# Fitting a nanobody to a helical repeat surface

A protein surface that mixes hydrocarbon with polar groups poses a chemical problem. Covering nonpolar side chains releases ordered water, but covering an amide or a charge takes away hydrogen bonds that need replacing. The site studied here was such a mixture, with aromatic and aliphatic residues lying among asparagines and lysines on the helices of a tetratricopeptide repeat protein from Haemophilus. The binder was a nanobody (VHH). Every structure and binding outcome described here was computed, and none was measured in an experiment.

Target sequence, possibly one domain of the protein: SFQSTAWADTLEQQFQQGLTAYEQSDYQTAFKLWLPVAEQGYAEAKFNLSVMYAKGQGVKQDDVEAVKWYRKAAEQGVANAQVILGFSYLLGKGVQVNKSLAKEWFGKACD

Starting nanobody: EVQLVESGGGVVQPGGSLRLSCVASRIKLSDRIIAWYRQTPGNQRDWLATILGLGVTFYADSVKGRFTVSRDNAKNTVYLQMNSLRPEDTALYYCRDLLHGYWGQGTLVTVSS

The predicted pose of the binder on its target:
């Protein structure tokens, strides 16, 4: 519908503003812009937030919170997130080790 | 056609350092998940390290703290910095575009005592 299209365009514009800030290393601005975009379902913003938590960019480093956002992006088919989630389970980073789940997520990234 | 080319291998004494490079034609490595592997004769290729989008990295326990994977987007190059090398690190080293399955031809690292 027209309303769905206008909503999607707004999310894309906000996502791109966050990317511009991120590329300038303005991590606080990138985080502030991407959080609401991710909360509204934008998959790439969820992935980018997860990286920011994993690396402590604009927010305190937190592997558990990073995995939470990686999982949300991975469930939407983001391949980078699926691979990262696989490694998180393989190595116990932000989650307890689970080699069966690691194998499952690596497999989904290759599908 | 996509090709990955490793370089920087050579002969080094135990405790030494080497930096391996992985360059690609026709793709931006910044957009790819790149992994380093190594292989000794008669064995499977062992995963060592992976670098993903926005610089997320993972390491195998055997190399954590000694090896560092990094990326230079301006040079379209992924690096593997190898410090505190041991004779057990002697192997053929490969970079791989993980999701697309492309492998390089490998670069030989020999750590001789």
């Amino acid at each position: 519908s027209f309303q769905s299209t206008a909503w999607a365009d707004t999310l894309e514009q906000q996502f791109q503003q966050g990317l511009t800030a991120y590329e300038q290393s303005d991590y606080q601005t990138a985080f502030k812009l991407w959080l609401p975009v991710a909360e509204q379902g934008y998959a790439e913003a969820k992935f980018n937030l997860s990286v920011m938590y994993a690396k402590g960019q604009g927010v305190k480093q937190d592997d558990v919170e990073a995995v939470k956002w990686y999982r949300k992006a991975a469930e939407q088919g983001v391949a980078n997130a699926q691979v990262i989630l696989g490694f998180s389970y393989l190595l116990g980073k932000g989650v307890q080790v689970n080699k069966s789940l690691a194998k499952e997520w690596f497999g989904k990234a290759c599908d | 056609e996509v090709q990955l080319v490793e370089s920087g291998g050579g002969v080094v004494q135990p405790g030494g350092s080497l930096r391996l490079s992985c360059v690609a034609s026709r793709i931006k490595l910044s957009d790819r998940i790149i992994a380093w592997y190594r292989q000794t004769p008669g064995n499977q290729r062992d995963w060592l390290a992976t670098i993903l989008g926005l610089g997320v990295t993972f390491y195998a326990d055997s190399v954590k703290g000694r090896f560092t994977v990094s990326r230079d987007n301006a040079k379209n190059t992924v690096y593997l910095q190898m410090n505190s090398l041991r004779p057990e690190d002697t192997a053929l080293y490969y970079c791989r575009d993980l999701l697309h399955g492309y492998w390089g031809q490998g670069t030989l690292v020999t750590v001789s005592s």

Residues were numbered sequentially along each chain, without an antibody numbering scheme. In the starting model, the binder's CDR2 loop supplied much of the interface, with L52, L54, V56 and F58 spread over a target surface running from Y22 and V51 to I84, F87 and L91. The binder's I33 in CDR1 and L99 in CDR3 both met target V83, while its framework residue W47 rested on target F87 and L91. Each mutant was built on and compared with the working design, meaning the best design up to that point.

## 1. G53L

Predicted binding was improved by G53L, in CDR2. The glycine had formed a backbone hydrogen bond to target N80 but had no side chain to offer. Leucine kept that bond and packed against target F47 and N80, and the neighboring binder residue L54 also came into contact with F47. The gain probably came from covering an aromatic surface that the loop had left unused. This mutant became the working design.

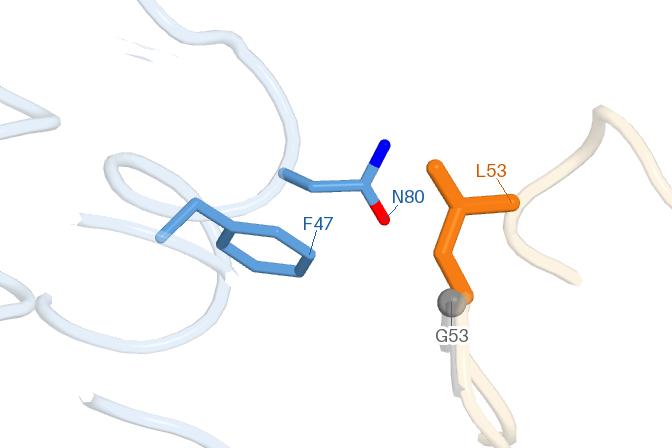
The G53L edit beside target F47 and N80, with the old residue in gray, the new side chain in orange and target residues in blue. Only one of the repeated predictions is pictured each time, with dashes for its possible hydrogen bonds; the discussion ignores those that don't recur across predictions.

## 2. L52V/G55D

With the paired CDR2 edits L52V/G55D, predicted affinity rose. At binder position 52, leucine had lain against target V83 and I84, whereas the shorter valine met N80 and I84. At binder position 55, glycine had made a backbone hydrogen bond to target K55, which the aspartate only grazed.

An acid near a lysine might suggest a salt bridge, but the model showed none. Because the edits arrived together, neither could be given the credit. Both were carried into the working design.

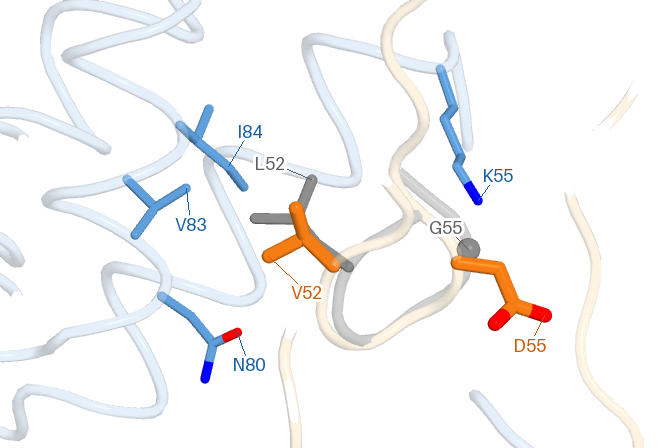
The L52V/G55D edits with target K55, N80, V83 and I84.

## 3. L54E

Predicted affinity fell sharply with L54E. This CDR2 leucine had packed against target F47, N48 and V51, with its backbone hydrogen-bonded to target K55. Glutamate held no stable contact with the target, and the backbone bond from binder L53 to target N80 disappeared as well. A carboxylate is costly to strip of water, and this largely nonpolar patch presumably offered too little in return. Leucine was retained.

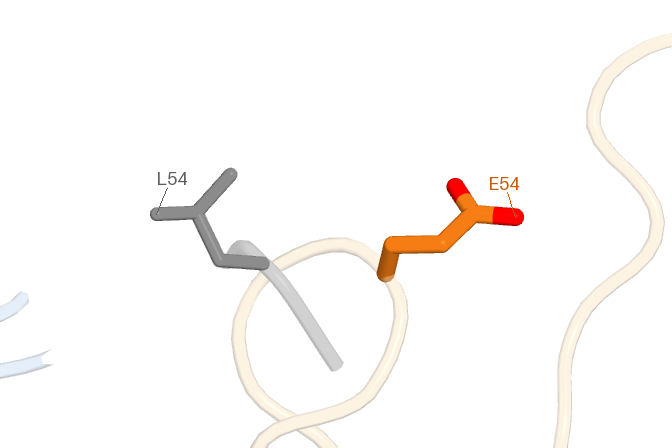
The L54E edit, with the old binder superimposed on the new pose and no target residue near enough to be drawn.

## 4. D55N

D55N left predicted binding essentially unchanged. The binder's aspartate had only brushed target K55, while asparagine formed a backbone hydrogen bond to it. These side chains are similar in size and differ chiefly in charge, so the result suggested that the negative charge contributed little. The added bond brought no clear benefit either, and the working design kept aspartate.

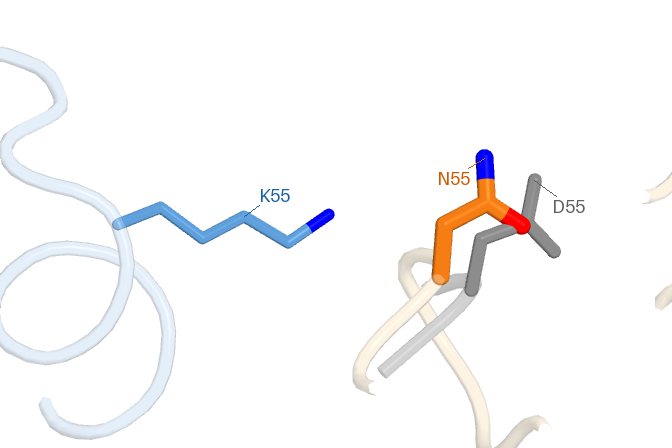
The D55N edit next to target K55.

## 5. F58Y

Predicted binding was reduced by F58Y, at the end of CDR2. Phenylalanine and tyrosine both packed against target I84, F87 and L91, so the contacts alone did not explain the loss. One possibility was that the added hydroxyl sat in nonpolar surroundings without a good hydrogen-bonding partner. The edit was not kept.

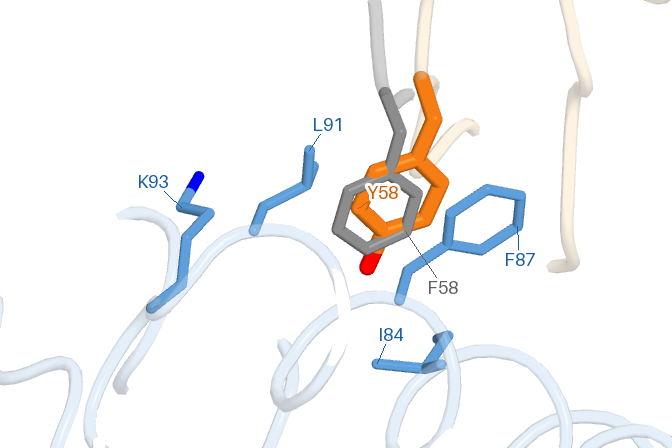
The F58Y edit among target I84, F87, L91 and K93.

## 6. V52R/L54V

The CDR2 mutant V52R/L54V had much lower predicted affinity. In the working design, binder V52 had rested on target N80 and I84, and binder L54 had covered target F47, N48 and V51. The mutant could not be placed on the target with confidence, so its contacts could not be read.

Arginine brought length and charge to a position that had held a compact hydrocarbon, while valine shortened the reach of position 54. Either could have disrupted the fit, and both were discarded.

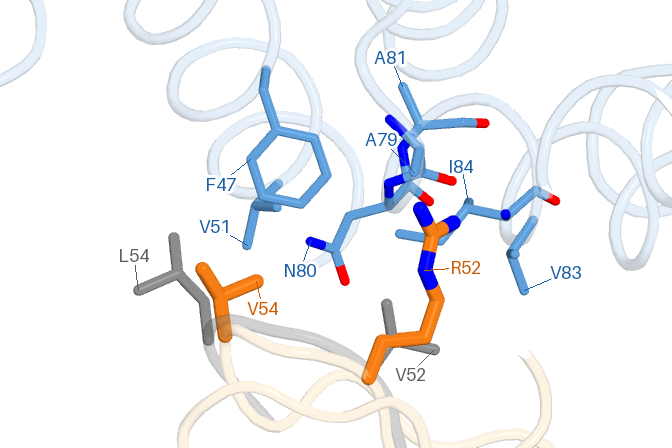
The V52R/L54V mutant superimposed on the earlier design's pose, with target F47, V51, A79, N80, A81, V83 and I84.

## 7. D55Y

Predicted affinity fell when D55Y was introduced. Where the binder's aspartate had made only glancing contact with target K55, tyrosine formed a backbone hydrogen bond, but its ring found nothing to pack against. Binder L53 also lost its backbone bond to target N80. Since asparagine had been tolerated here, the bulk of the ring was a likelier cause than the loss of charge. Aspartate stayed in place.

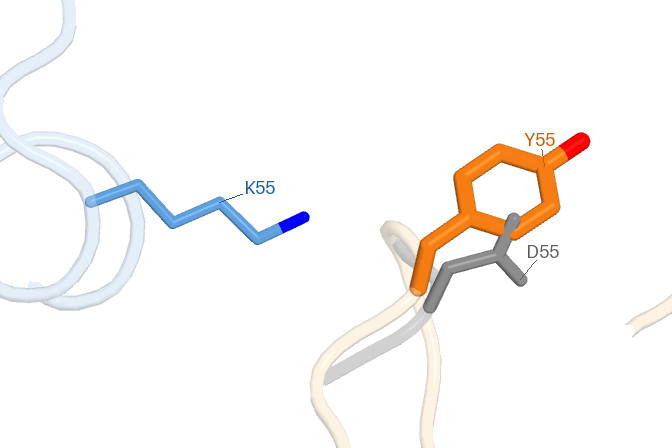
The D55Y edit next to target K55.

## 8. I33V

Predicted binding was about the same after I33V, in CDR1. Isoleucine had touched target N80 and V83, and valine, one carbon smaller, reached only V83. The backbone bond between binder L53 and target N80 was also lost. Neither contact with N80 therefore appeared essential, which cautioned against blaming that bond alone for earlier losses. The working design retained isoleucine.

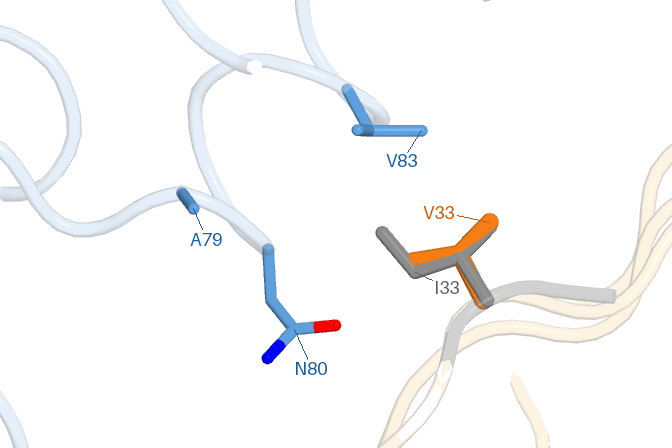
The I33V edit with target A79, N80 and V83.

## 9. L53P/L54W

Together, the CDR2 edits L53P/L54W reduced predicted binding. Proline at binder position 53 still packed on target N80, but gave up leucine's contact with target F47 and the backbone bond to N80. Tryptophan at binder position 54 kept target F47, N48 and the backbone bond to K55, and extended to L19 and Y22 while leaving V51.

Proline restricts the backbone and lacks an amide hydrogen, and tryptophan may have been too broad to settle where leucine had. Their effects could not be separated, and neither was carried forward.

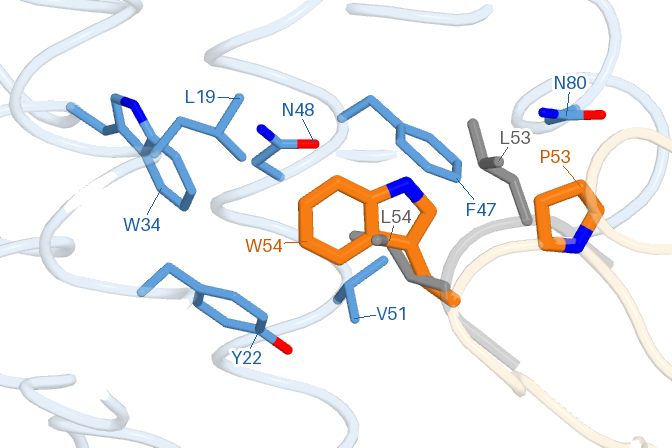
The L53P/L54W edits with target L19, Y22, W34, F47, N48, V51 and N80.

## 10. L53Y

L53Y produced no clear change in predicted affinity. Like leucine, tyrosine packed against target F47 and N80, although the backbone bond to N80 was lost and binder L54 no longer touched F47. Position 53 thus seemed to benefit from a side chain that could cover target F47, without being strict about its shape. Leucine remained in the working design.

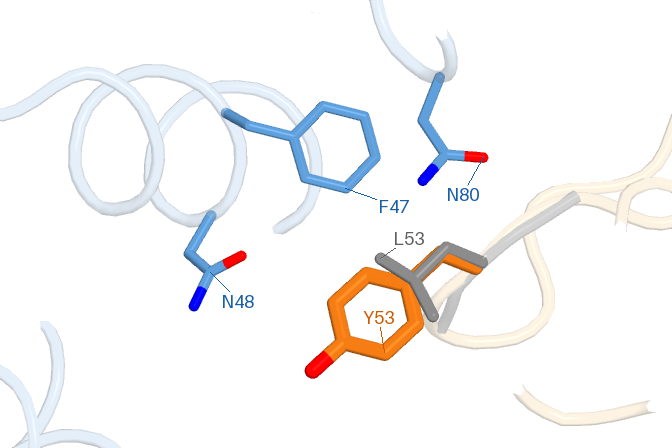
The L53Y edit with target F47, N48 and N80.

## 11. I33L

Predicted binding was greatly reduced by I33L. Leucine met the same target residues as isoleucine, N80 and V83, but binder L99 in CDR3 lost its contact with V83. That difference was small for so large an effect.

Isoleucine and valine both branch at the beta carbon, whereas leucine branches one carbon farther out. Given that valine had been tolerated, the position may have needed beta branching to fit beside its neighbors. The edit was dropped.

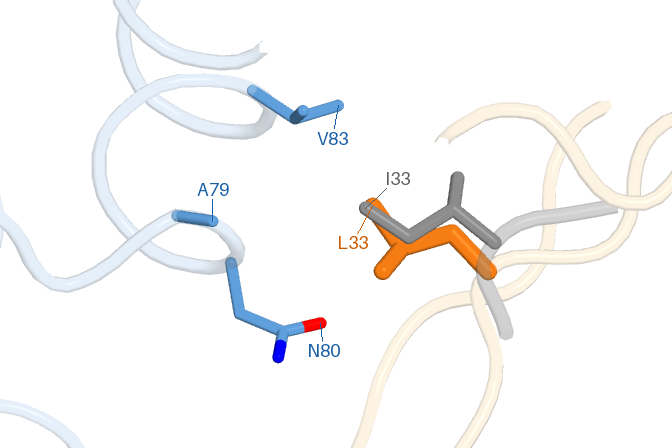
The I33L edit with target A79, N80 and V83.

## 12. F58Y/Y59R

Predicted affinity was far lower for F58Y/Y59R. Tyrosine at binder position 58 again preserved the packing on target I84, F87 and L91. Next to it in the binder, Y59 had lightly touched target L91, and arginine made no lasting contact.

The loss exceeded that of F58Y alone, which suggested that Y59R added a penalty, at least in this combination. So faint a contact hardly explained it, and the tyrosine may instead have supported the nanobody's own structure. Neither edit was kept.

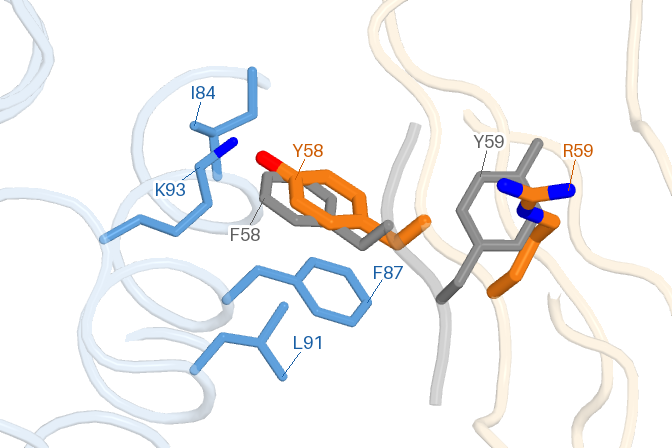
The F58Y/Y59R edits with target I84, F87, L91 and K93.

## 13. L98F

Predicted affinity was higher with L98F, in CDR3. Leucine had scarcely reached target V83 and F87, whereas phenylalanine packed against both and extended to target F106. The adjacent binder residue L99 gained a contact with target C110, although binder L53 lost its backbone bond to target N80. The larger, flat ring probably filled a hydrophobic space that leucine had left partly empty. This mutant became the working design.

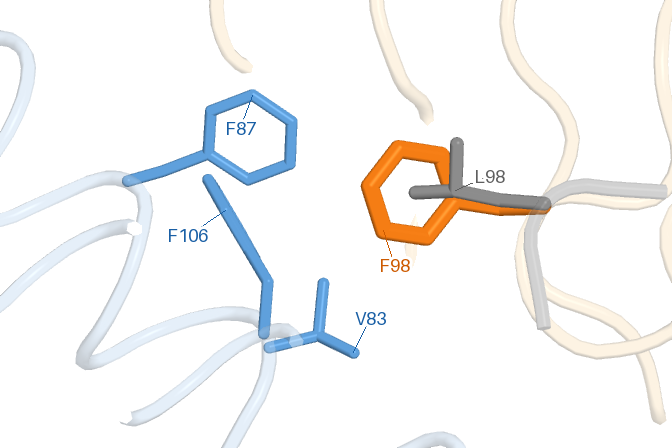
The L98F edit with target V83, F87 and F106.

## 14. F98T

F98T lowered predicted affinity. The phenylalanine's contacts with target V83, F87 and F106 vanished, and threonine formed no persistent ones of its own. Binder L99 also lost target V83 and C110, and binder W47 lost target L91. The return of the backbone bond from binder L53 to target N80 did not compensate. A small polar side chain was apparently unable to fill this space or support the packing around it, so phenylalanine was kept.

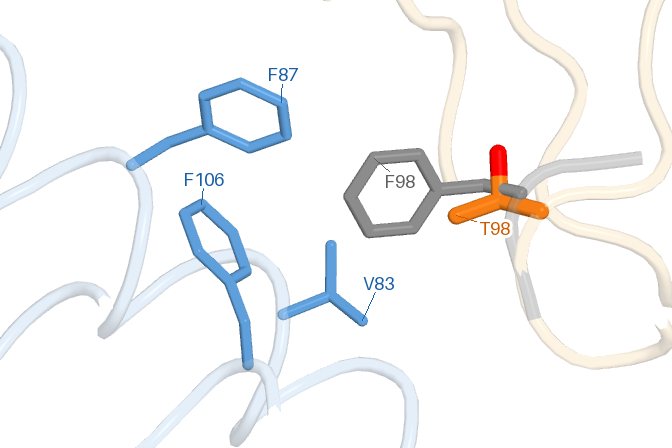
The F98T edit with target V83, F87 and F106.

## 15. D55N

Tested again with binder F98 present, D55N left predicted binding effectively unchanged. In this background aspartate already made a backbone hydrogen bond to target K55, and asparagine did the same. Binder L53 regained its bond to target N80 without evident benefit. Charge at binder position 55 once more seemed unimportant, as expected for a contact made through the backbone. The working design kept aspartate.

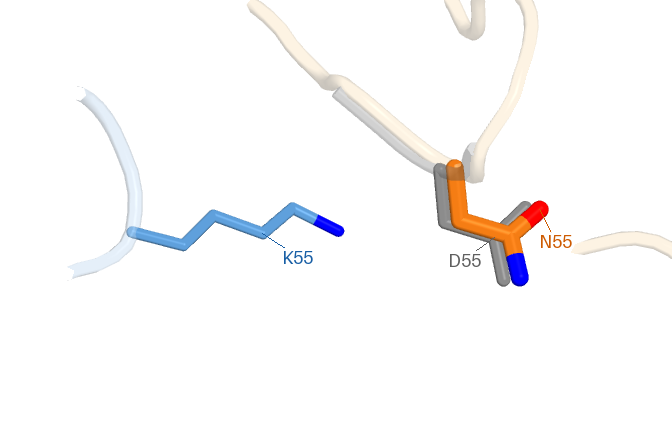
The D55N edit beside target K55.

## 16. F58Y/L99A

Predicted affinity fell steeply with F58Y/L99A. Binder position 58 kept target I84, F87 and L91 but lost a contact with K93. In CDR3, leucine had packed against target V83, A109 and C110, while alanine only skimmed the last two. Binder W47 lost target L91, and binder F98 lost target F87 while gaining C110. Binder I33 picked up target A79 and binder L53 bonded to target N80, but these gains were not enough.

Trimming leucine to a methyl group plausibly left a gap, compounding the cost seen earlier for F58Y. L99A was never tested alone, so its share remained uncertain. Both edits were set aside.

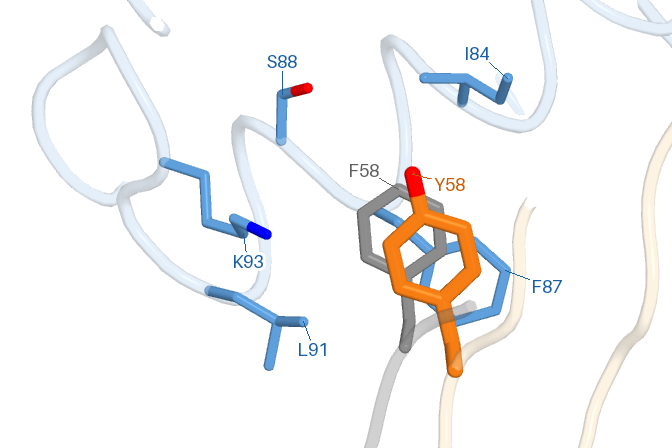
The F58Y edit of this mutant with target I84, F87, S88, L91 and K93.

## What the target asked of a binder

The best design overall was mutant 13, which carried L52V/G53L/G55D/L98F. Its predicted binding was greatly improved over that of the starting nanobody, and its interface was modelled with confidence.

Final nanobody: EVQLVESGGGVVQPGGSLRLSCVASRIKLSDRIIAWYRQTPGNQRDWLATIVLLDVTFYADSVKGRFTVSRDNAKNTVYLQMNSLRPEDTALYYCRDFLHGYWGQGTLVTVSS

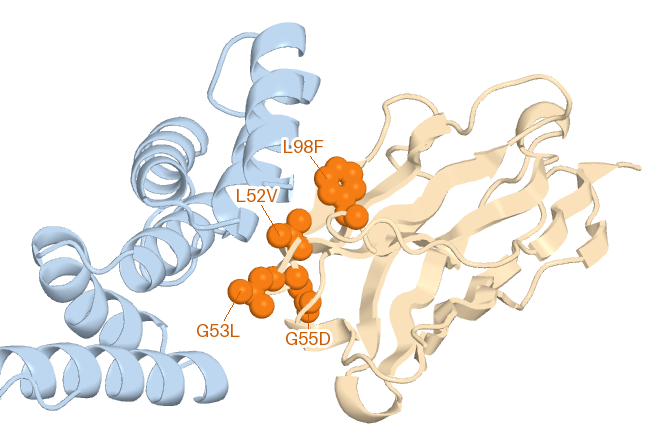
The whole final complex, with the target in pale blue, the binder in pale orange and the side chains that differ from the start as orange spheres.

The predictions favored close nonpolar packing from CDR2 and CDR3. In CDR2, this meant leucine or tyrosine at position 53 over target F47, leucine at 54 against target F47, N48 and V51, and phenylalanine at 58 on target I84, F87 and L91. In CDR3, it meant phenylalanine at 98 against target V83, F87 and F106, with L99 beside it reaching target A109 and C110. Binder position 33 suited a beta-branched residue next to target V83, and binder position 55 accepted aspartate or asparagine about equally. The binder's V52 was adopted only as part of a pair, and its W47, T50 and V56 contributed contacts but were never varied.

The predictions disfavored glutamate at binder position 54, tyrosine at 55 or 58, leucine at 33 and threonine at 98. They also disfavored the pairs V52R/L54V, L53P/L54W, F58Y/Y59R and F58Y/L99A, though the blame within each was less certain. Backbone hydrogen bonds to target N80 and K55 came and went without tracking predicted affinity. What the models favored most consistently was covering the target's hydrophobic surface with side chains of matching size and shape, while keeping charges and hydroxyls out of its closely packed parts.